Reshaping a nanobody against a CoA-binding domain-containing protein

A helix-borne tyrosine, its broad ring met by two nanobody loops, marks this site on a bacterial CoA-binding domain-containing protein. Every structure and outcome here comes from prediction, and no binding was measured.

Target: MNVSDSEIKSLLQSYKSITVYGLSHDPSKPSHYVPVFIREKGWNVLGTYPKEHNVGSFPIFKNLNEIPKEDRKFIDVFRSSDKIPEVVDEIIALGGTEVLWLQLGISHPEAEKKAEDAGIKVVSNRCLIIEYNRFF

Starting nanobody: QVQLQESGGGLVQAGGSLRLSCAASGTTSSIALMGWYRQAPGKERELVAGIFRDGNLFYADSVKSRFTISRDNAKNTVYLQMNSLKPEDTAVYYCAALLAGESVKFYWGQGTQVTVSS

Predicted structure:
């Protein structure tokens, strides 16, 4: 656990936009229904996916750099743990990210440390829906 | 709409065991997650254990190895086996279900009291 309960609650109250890295068109997957949940709580939700696809209810971009900096301060990641180093390298290079959230089952201690050293708050191995329903 | 019916709470001595049950009825085909939150007085809710539709399990660190969640799909029922209970486990335990369909909604049971005496 990289952050405390009070920090997590604060993060969930402090942001209004989130970028979902790996947003899926498949409604049966957490990479789809977690973004839907967060949008229904009033957040502006954008996504990236390596190949652009039509998820009609979400703005989806092929590359993270296509998303305005103010909309990618909080990045929620649905990528396998072995891909997290390249995600971290990308977000550090682009700058502007304040929070990196790795969903349940996803962690990479070395990459998380690198992101933390760059000043990014890291939450790993946690589901946004589970954490939201703890506090609200 | 889903209704959740909990059972199995009660008073137990430290070191003892309880088994909670939660049966879901209604439009259960879109349930993506079922499980148990608990809340002690003056504390935040915490997810104790959960089962996702794909079979993945979640356990809070404080109950790992002591609690086991399982599911009977034919009955749309989840069970929480609570072993080696401690006074710190005293709380109201709420069954919860996440429905992931056209919208994503969370449903709660009425709660069942678990009290662990020393």

Numbering runs sequentially along each chain, and residues are the nanobody's unless marked "target". Initially, CDR1 and CDR3 meet target Tyr33, CDR2 covers target Leu104, and the framework lies along the target's last helix. Each step mutates the reference, the best design so far.

Problem 1. How does R53S/L98G/A100L compare with the starting design?

Solution. It underperforms in silico. Ser53 gains a hydrogen bond to the backbone of target Ser28, and Leu100 meets target Tyr33 as alanine did. Gly98 gives up leucine's packing against target Tyr33 and Ile129, which may outweigh the gain.

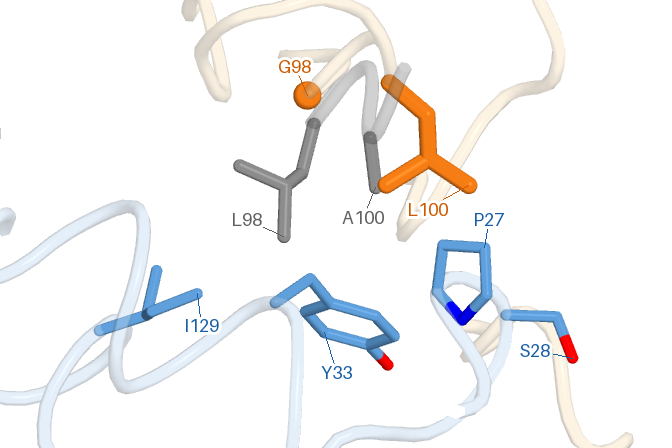
A100L and L98G near target Tyr33 and Ile129, with old side chains gray, new ones orange and target residues blue. These views use one predicted model apiece and draw its polar contacts as dashes; some don't hold up in repeat predictions, and the text doesn't count them.

Problem 2. What does E102I/V104I do in CDR3?

Solution. It underperforms badly. Glu102 was peripheral, whereas Val104 nestled against target Tyr33, Val36 and Phe37. The variant cannot be placed reliably, so the cause remains open.

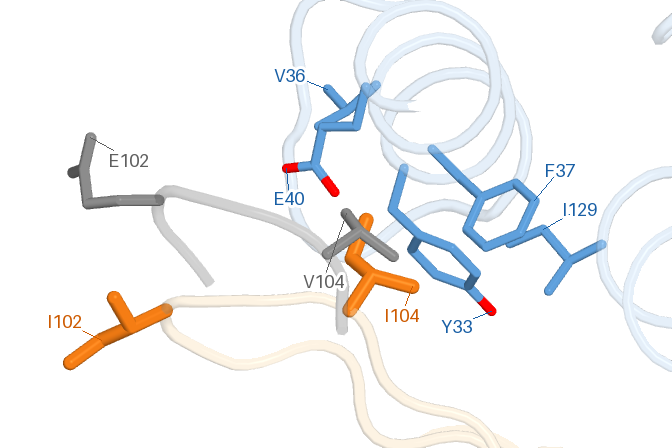
V104I and E102I near target Tyr33, Val36 and Glu40.

Problem 3. How does L33F/A100L/K105R fare?

Solution. It outperforms the reference and replaces it. Neither Phe33 nor Arg105 holds a steady contact. Leu100 offers target Tyr33 more nonpolar surface than alanine, a plausible benefit, though no mutation is isolated.

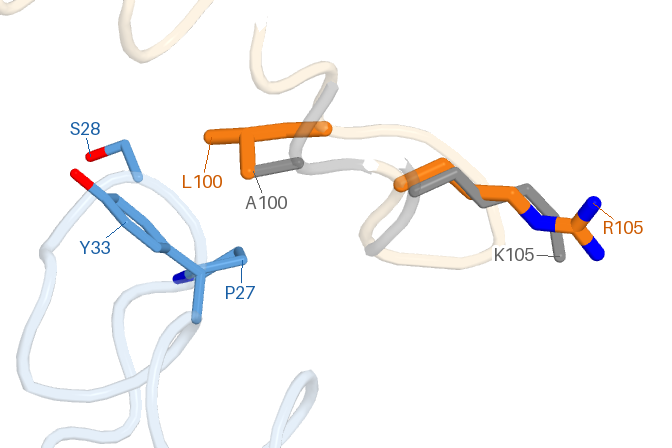
A100L and K105R with target Ser28 and Tyr33.

Problem 4. What follows from F52S/F106W?

Solution. The variant falls far behind, with no dependable placement. Phe52 had covered target Leu104, and Phe106 target Ile129 and Asn133. Serine may be too small, or tryptophan too bulky.

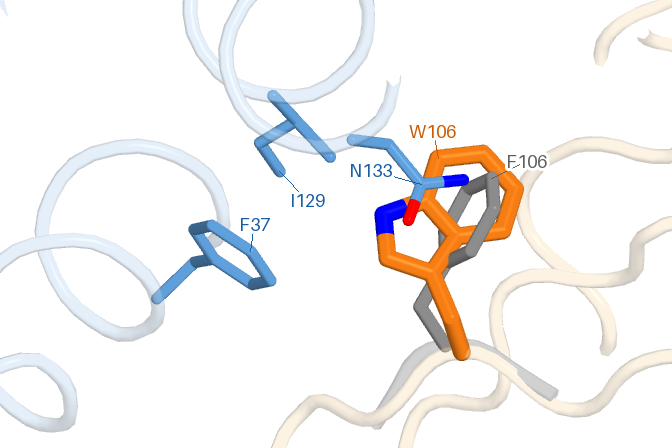
F106W near target Phe37, Ile129 and Asn133.

Problem 5. What is the effect of F58I/V104S?

Solution. It underperforms. Ile58 newly reaches target Leu104 and Ile130. Ser104 hydrogen-bonds to the backbone of target Tyr33, but valine's packing on that residue and its backbone bond to target Glu40 disappear. A hydroxyl may suit this greasy patch poorly.

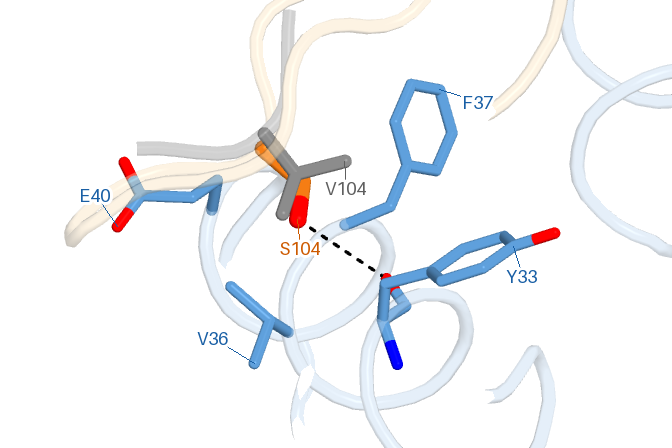
V104S among target Tyr33, Val36, Phe37 and Glu40.

Problem 6. How does CDR3 respond to L98I/L100Y/S103L?

Solution. The design underperforms by a wide margin. Tyr100 adds contacts, including a hydrogen bond to target His32, and Leu103 meets target Glu40, but Ile98 leaves target Tyr33. The nanobody shifts, breaking the Tyr37 hydrogen bond to the backbone of target Ile130 and the Glu44 salt bridge to target Lys9. Local gains apparently come at the framework's expense.

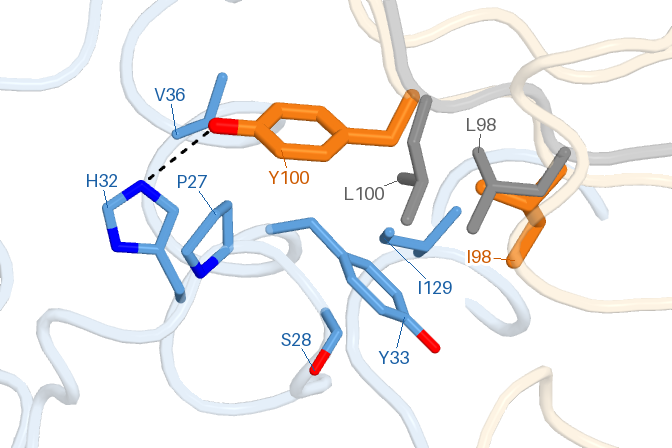
L100Y and L98I near target His32, Tyr33 and Ile129.

Problem 7. What happens with F52L/F106V?

Solution. It greatly underperforms. Leu52 loses target Leu104, while Val106 keeps its neighbors and adds target Ile130. The nanobody moves and loses the same two framework bonds, suggesting that one or both rings help seat it.

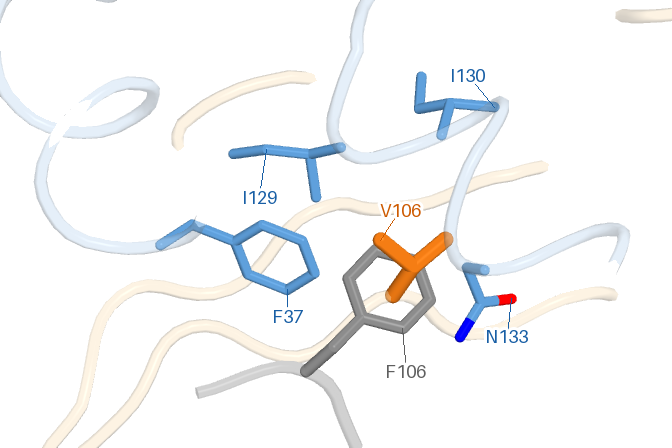
F106V beside target Ile129, Ile130 and Asn133.

Problem 8. Where does F33L/F106R stand?

Solution. Far below the reference, with no trustworthy arrangement. Position 33 reverts to leucine, while arginine puts a charge where a ring lay against target Ile129, probably a poor exchange.

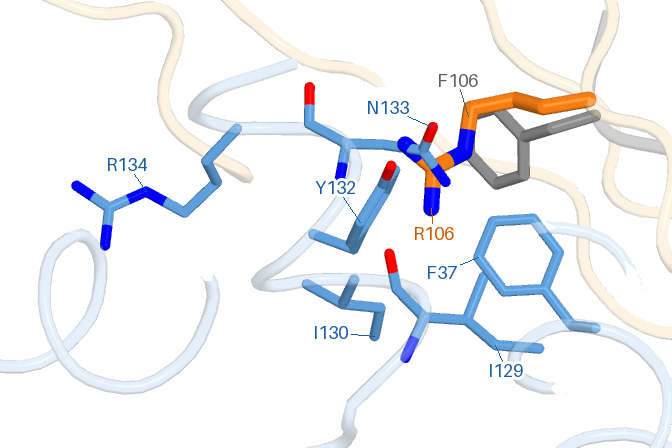
F106R, overlaid on the earlier design's pose, near target Ile129, Asn133 and Arg134.

Problem 9. What comes of T28V/R53S, in CDR1 and CDR2?

Solution. It outperforms in silico and becomes the reference. Arg53 only grazed target Ser28, and neither new residue engages the target steadily, so contacts do not explain the gain. With R53S and A100L both now adopted, L98G looks the likeliest liability in step 1.

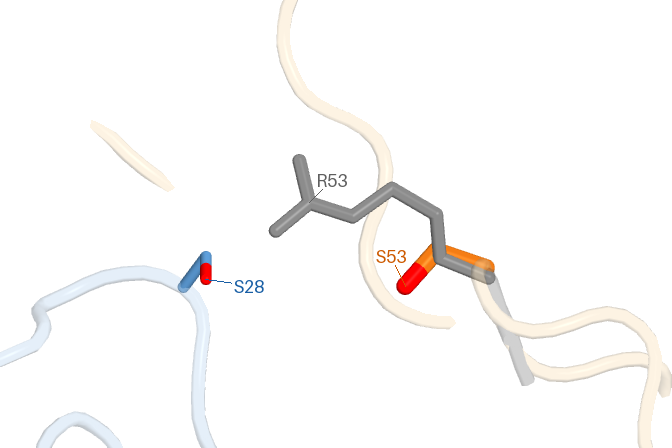
R53S beside target Ser28.

Problem 10. How does L98M/L100F compare?

Solution. It underperforms heavily. Met98 keeps leucine's partners and Phe100 extends to target Pro27 and Ser28, yet Tyr37 loses its hydrogen bond and its contact with target Arg134. As in step 6, a bulkier CDR3 may disturb the framework's fit.

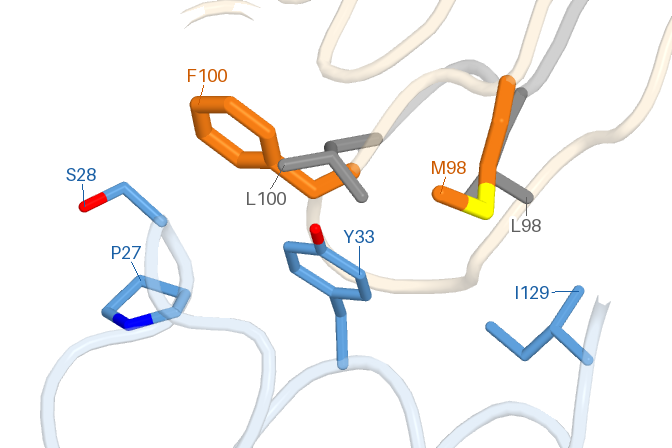
L100F and L98M near target Pro27, Tyr33 and Ile129.

Problem 11. What does F52W/F58L do in CDR2?

Solution. The pair outperforms the reference and is carried forward. Trp52 keeps target Leu104 and adds target Cys127 and Ile130. Leu58 reaches target Leu104, where Phe58 had no steady hold, and Phe33 now meets target Ile130. Together they seem to cover this hydrophobic patch more fully.

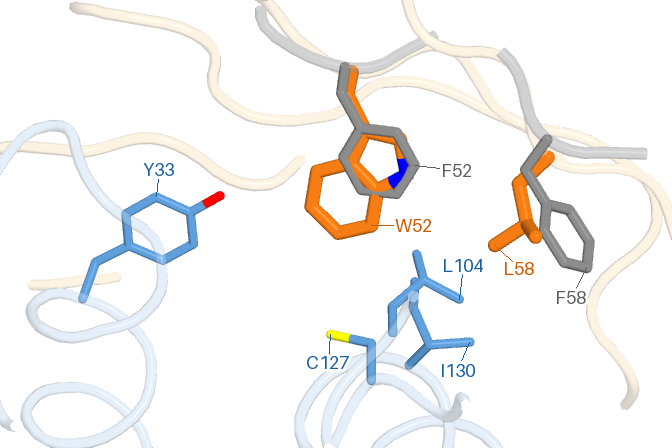
F52W and F58L near target Leu104, Cys127 and Ile130.

Problem 12. What results from A32T/F33Y/S103T?

Solution. The design underperforms sharply. The nanobody's Tyr33 retains target Ile130 and Thr103 meets target Glu40, but Thr32 loses target Tyr33. The Tyr37 hydrogen bond also goes. Added hydroxyls in CDR1 may fit these nonpolar contacts poorly.

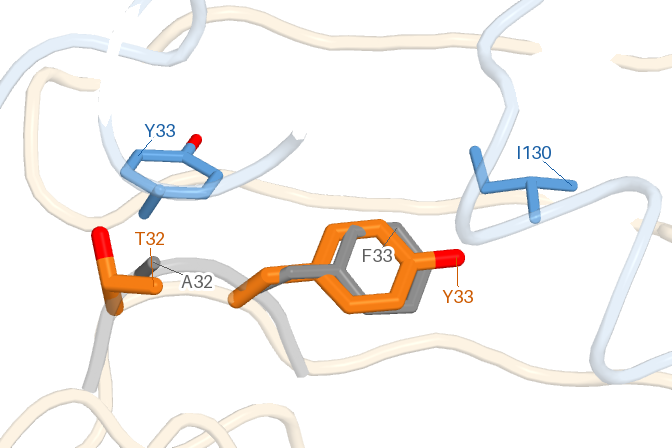
F33Y and A32T near target Tyr33 and Ile130.

Problem 13. How does V104E/F106N perform?

Solution. It trails far behind. Glu104 abandons valine's hydrophobic patch and only brushes target Glu40, which may repel it. Asn106 hydrogen-bonds to target Asn133 but loses target Ile129, and the nanobody shifts, breaking the Tyr37 bond.

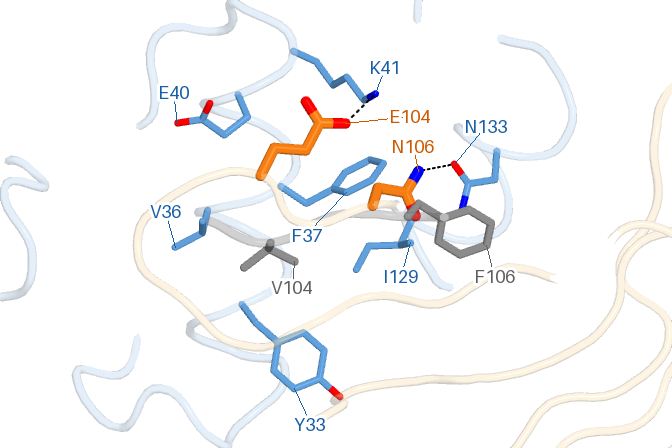
V104E and F106N near target Phe37, Glu40 and Asn133.

Problem 14. What about F33Y/L98G/L100Y?

Solution. It underperforms severely and yields no credible complex. The replaced residues touched target Tyr33, Ile129 and Ile130. Glycine removes packing and may loosen CDR3, but each mutation has appeared in an earlier losing variant, so none can be singled out.

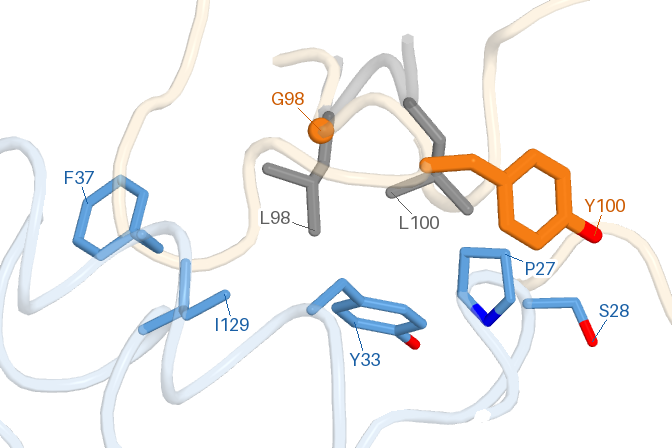
L100Y and L98G, overlaid on the earlier design's pose, near target Tyr33 and Ile129.

Problem 15. What does A32F/L100I change?

Solution. The variant strongly underperforms. Both positions still touch target Tyr33, but Phe33 loses target Ile130 and Trp52 loses target Cys127. Extra bulk or altered branching may push neighboring contacts apart.

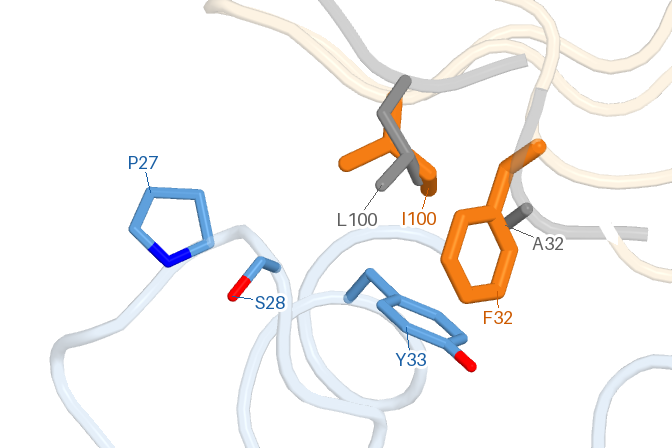
L100I and A32F around target Tyr33.

Problem 16. How does A32V/L99R fare?

Solution. It roughly matches the reference, which stays. Position 99 has no lasting contact before or after, perhaps explaining why a charge is tolerated. Val32 eases off target Tyr33 and Trp52 loses target Cys127, so that loss alone probably does not explain step 15.

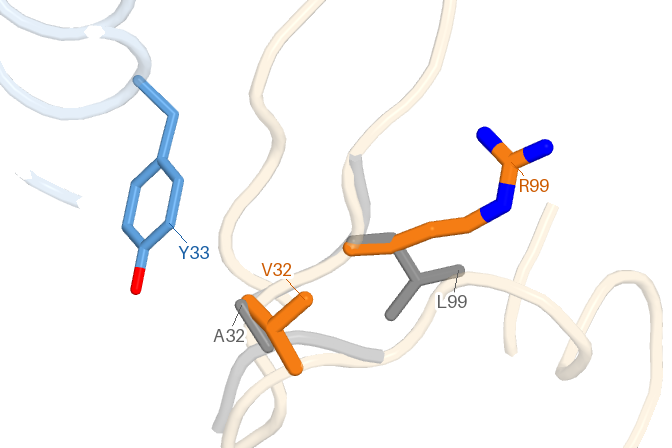
A32V and L99R with target Tyr33.

Problem 17. What is the effect of V104I/F106P?

Solution. It underperforms greatly in silico. Ile104 preserves valine's contacts, whereas Pro106 trades target Ile129 and Asn133 for target Phe37. Phe33 and Tyr37 both release target Ile130. Proline is the more obvious suspect, although V104I also featured in step 2.

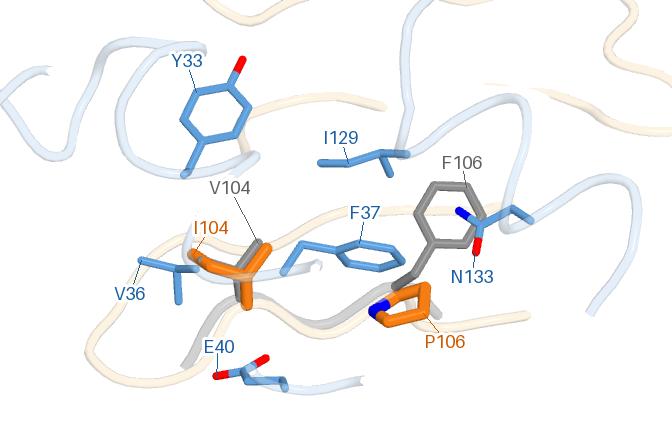
V104I and F106P near target Phe37, Ile129 and Asn133.

The best design comes from step 11 and far outperforms the start in silico. It carries T28V/L33F/F52W/R53S/F58L/A100L/K105R.

Final nanobody: QVQLQESGGGLVQAGGSLRLSCAASGTVSSIAFMGWYRQAPGKERELVAGIWSDGNLLYADSVKSRFTISRDNAKNTVYLQMNSLKPEDTAVYYCAALLLGESVRFYWGQGTQVTVSS

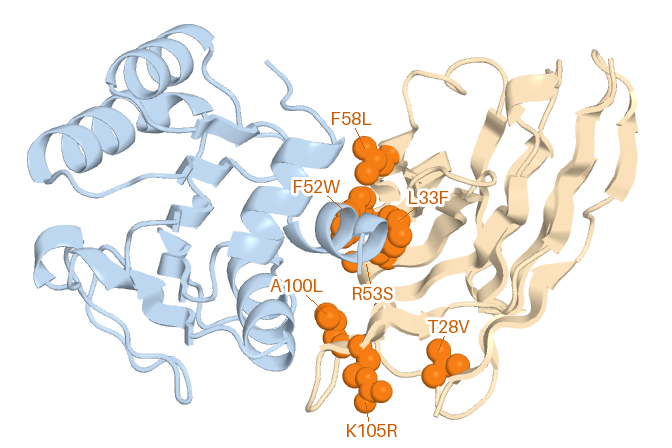
The final complex, with the target pale blue, the nanobody pale orange and side chains that differ from the start as orange spheres.

The predictions favor nonpolar side chains of modest size around target Tyr33: alanine or valine at 32, leucine at 98 and 100, and valine at 104. They favor Phe106 against target Ile129 and Asn133, and Phe33, Trp52 and Leu58 together over target Leu104, Cys127 and Ile130. In the framework, the preferred designs keep Tyr37 and Arg45 hydrogen-bonded to the target's last helix and Glu44 paired with target Lys9.

Although mutations were only tried in combination, the predictions argue against replacing Leu98 or Phe106, making position 104 polar, or placing an aromatic ring at 32 or 100. They also disfavor new loop contacts that come with the loss of the Tyr37 hydrogen bond.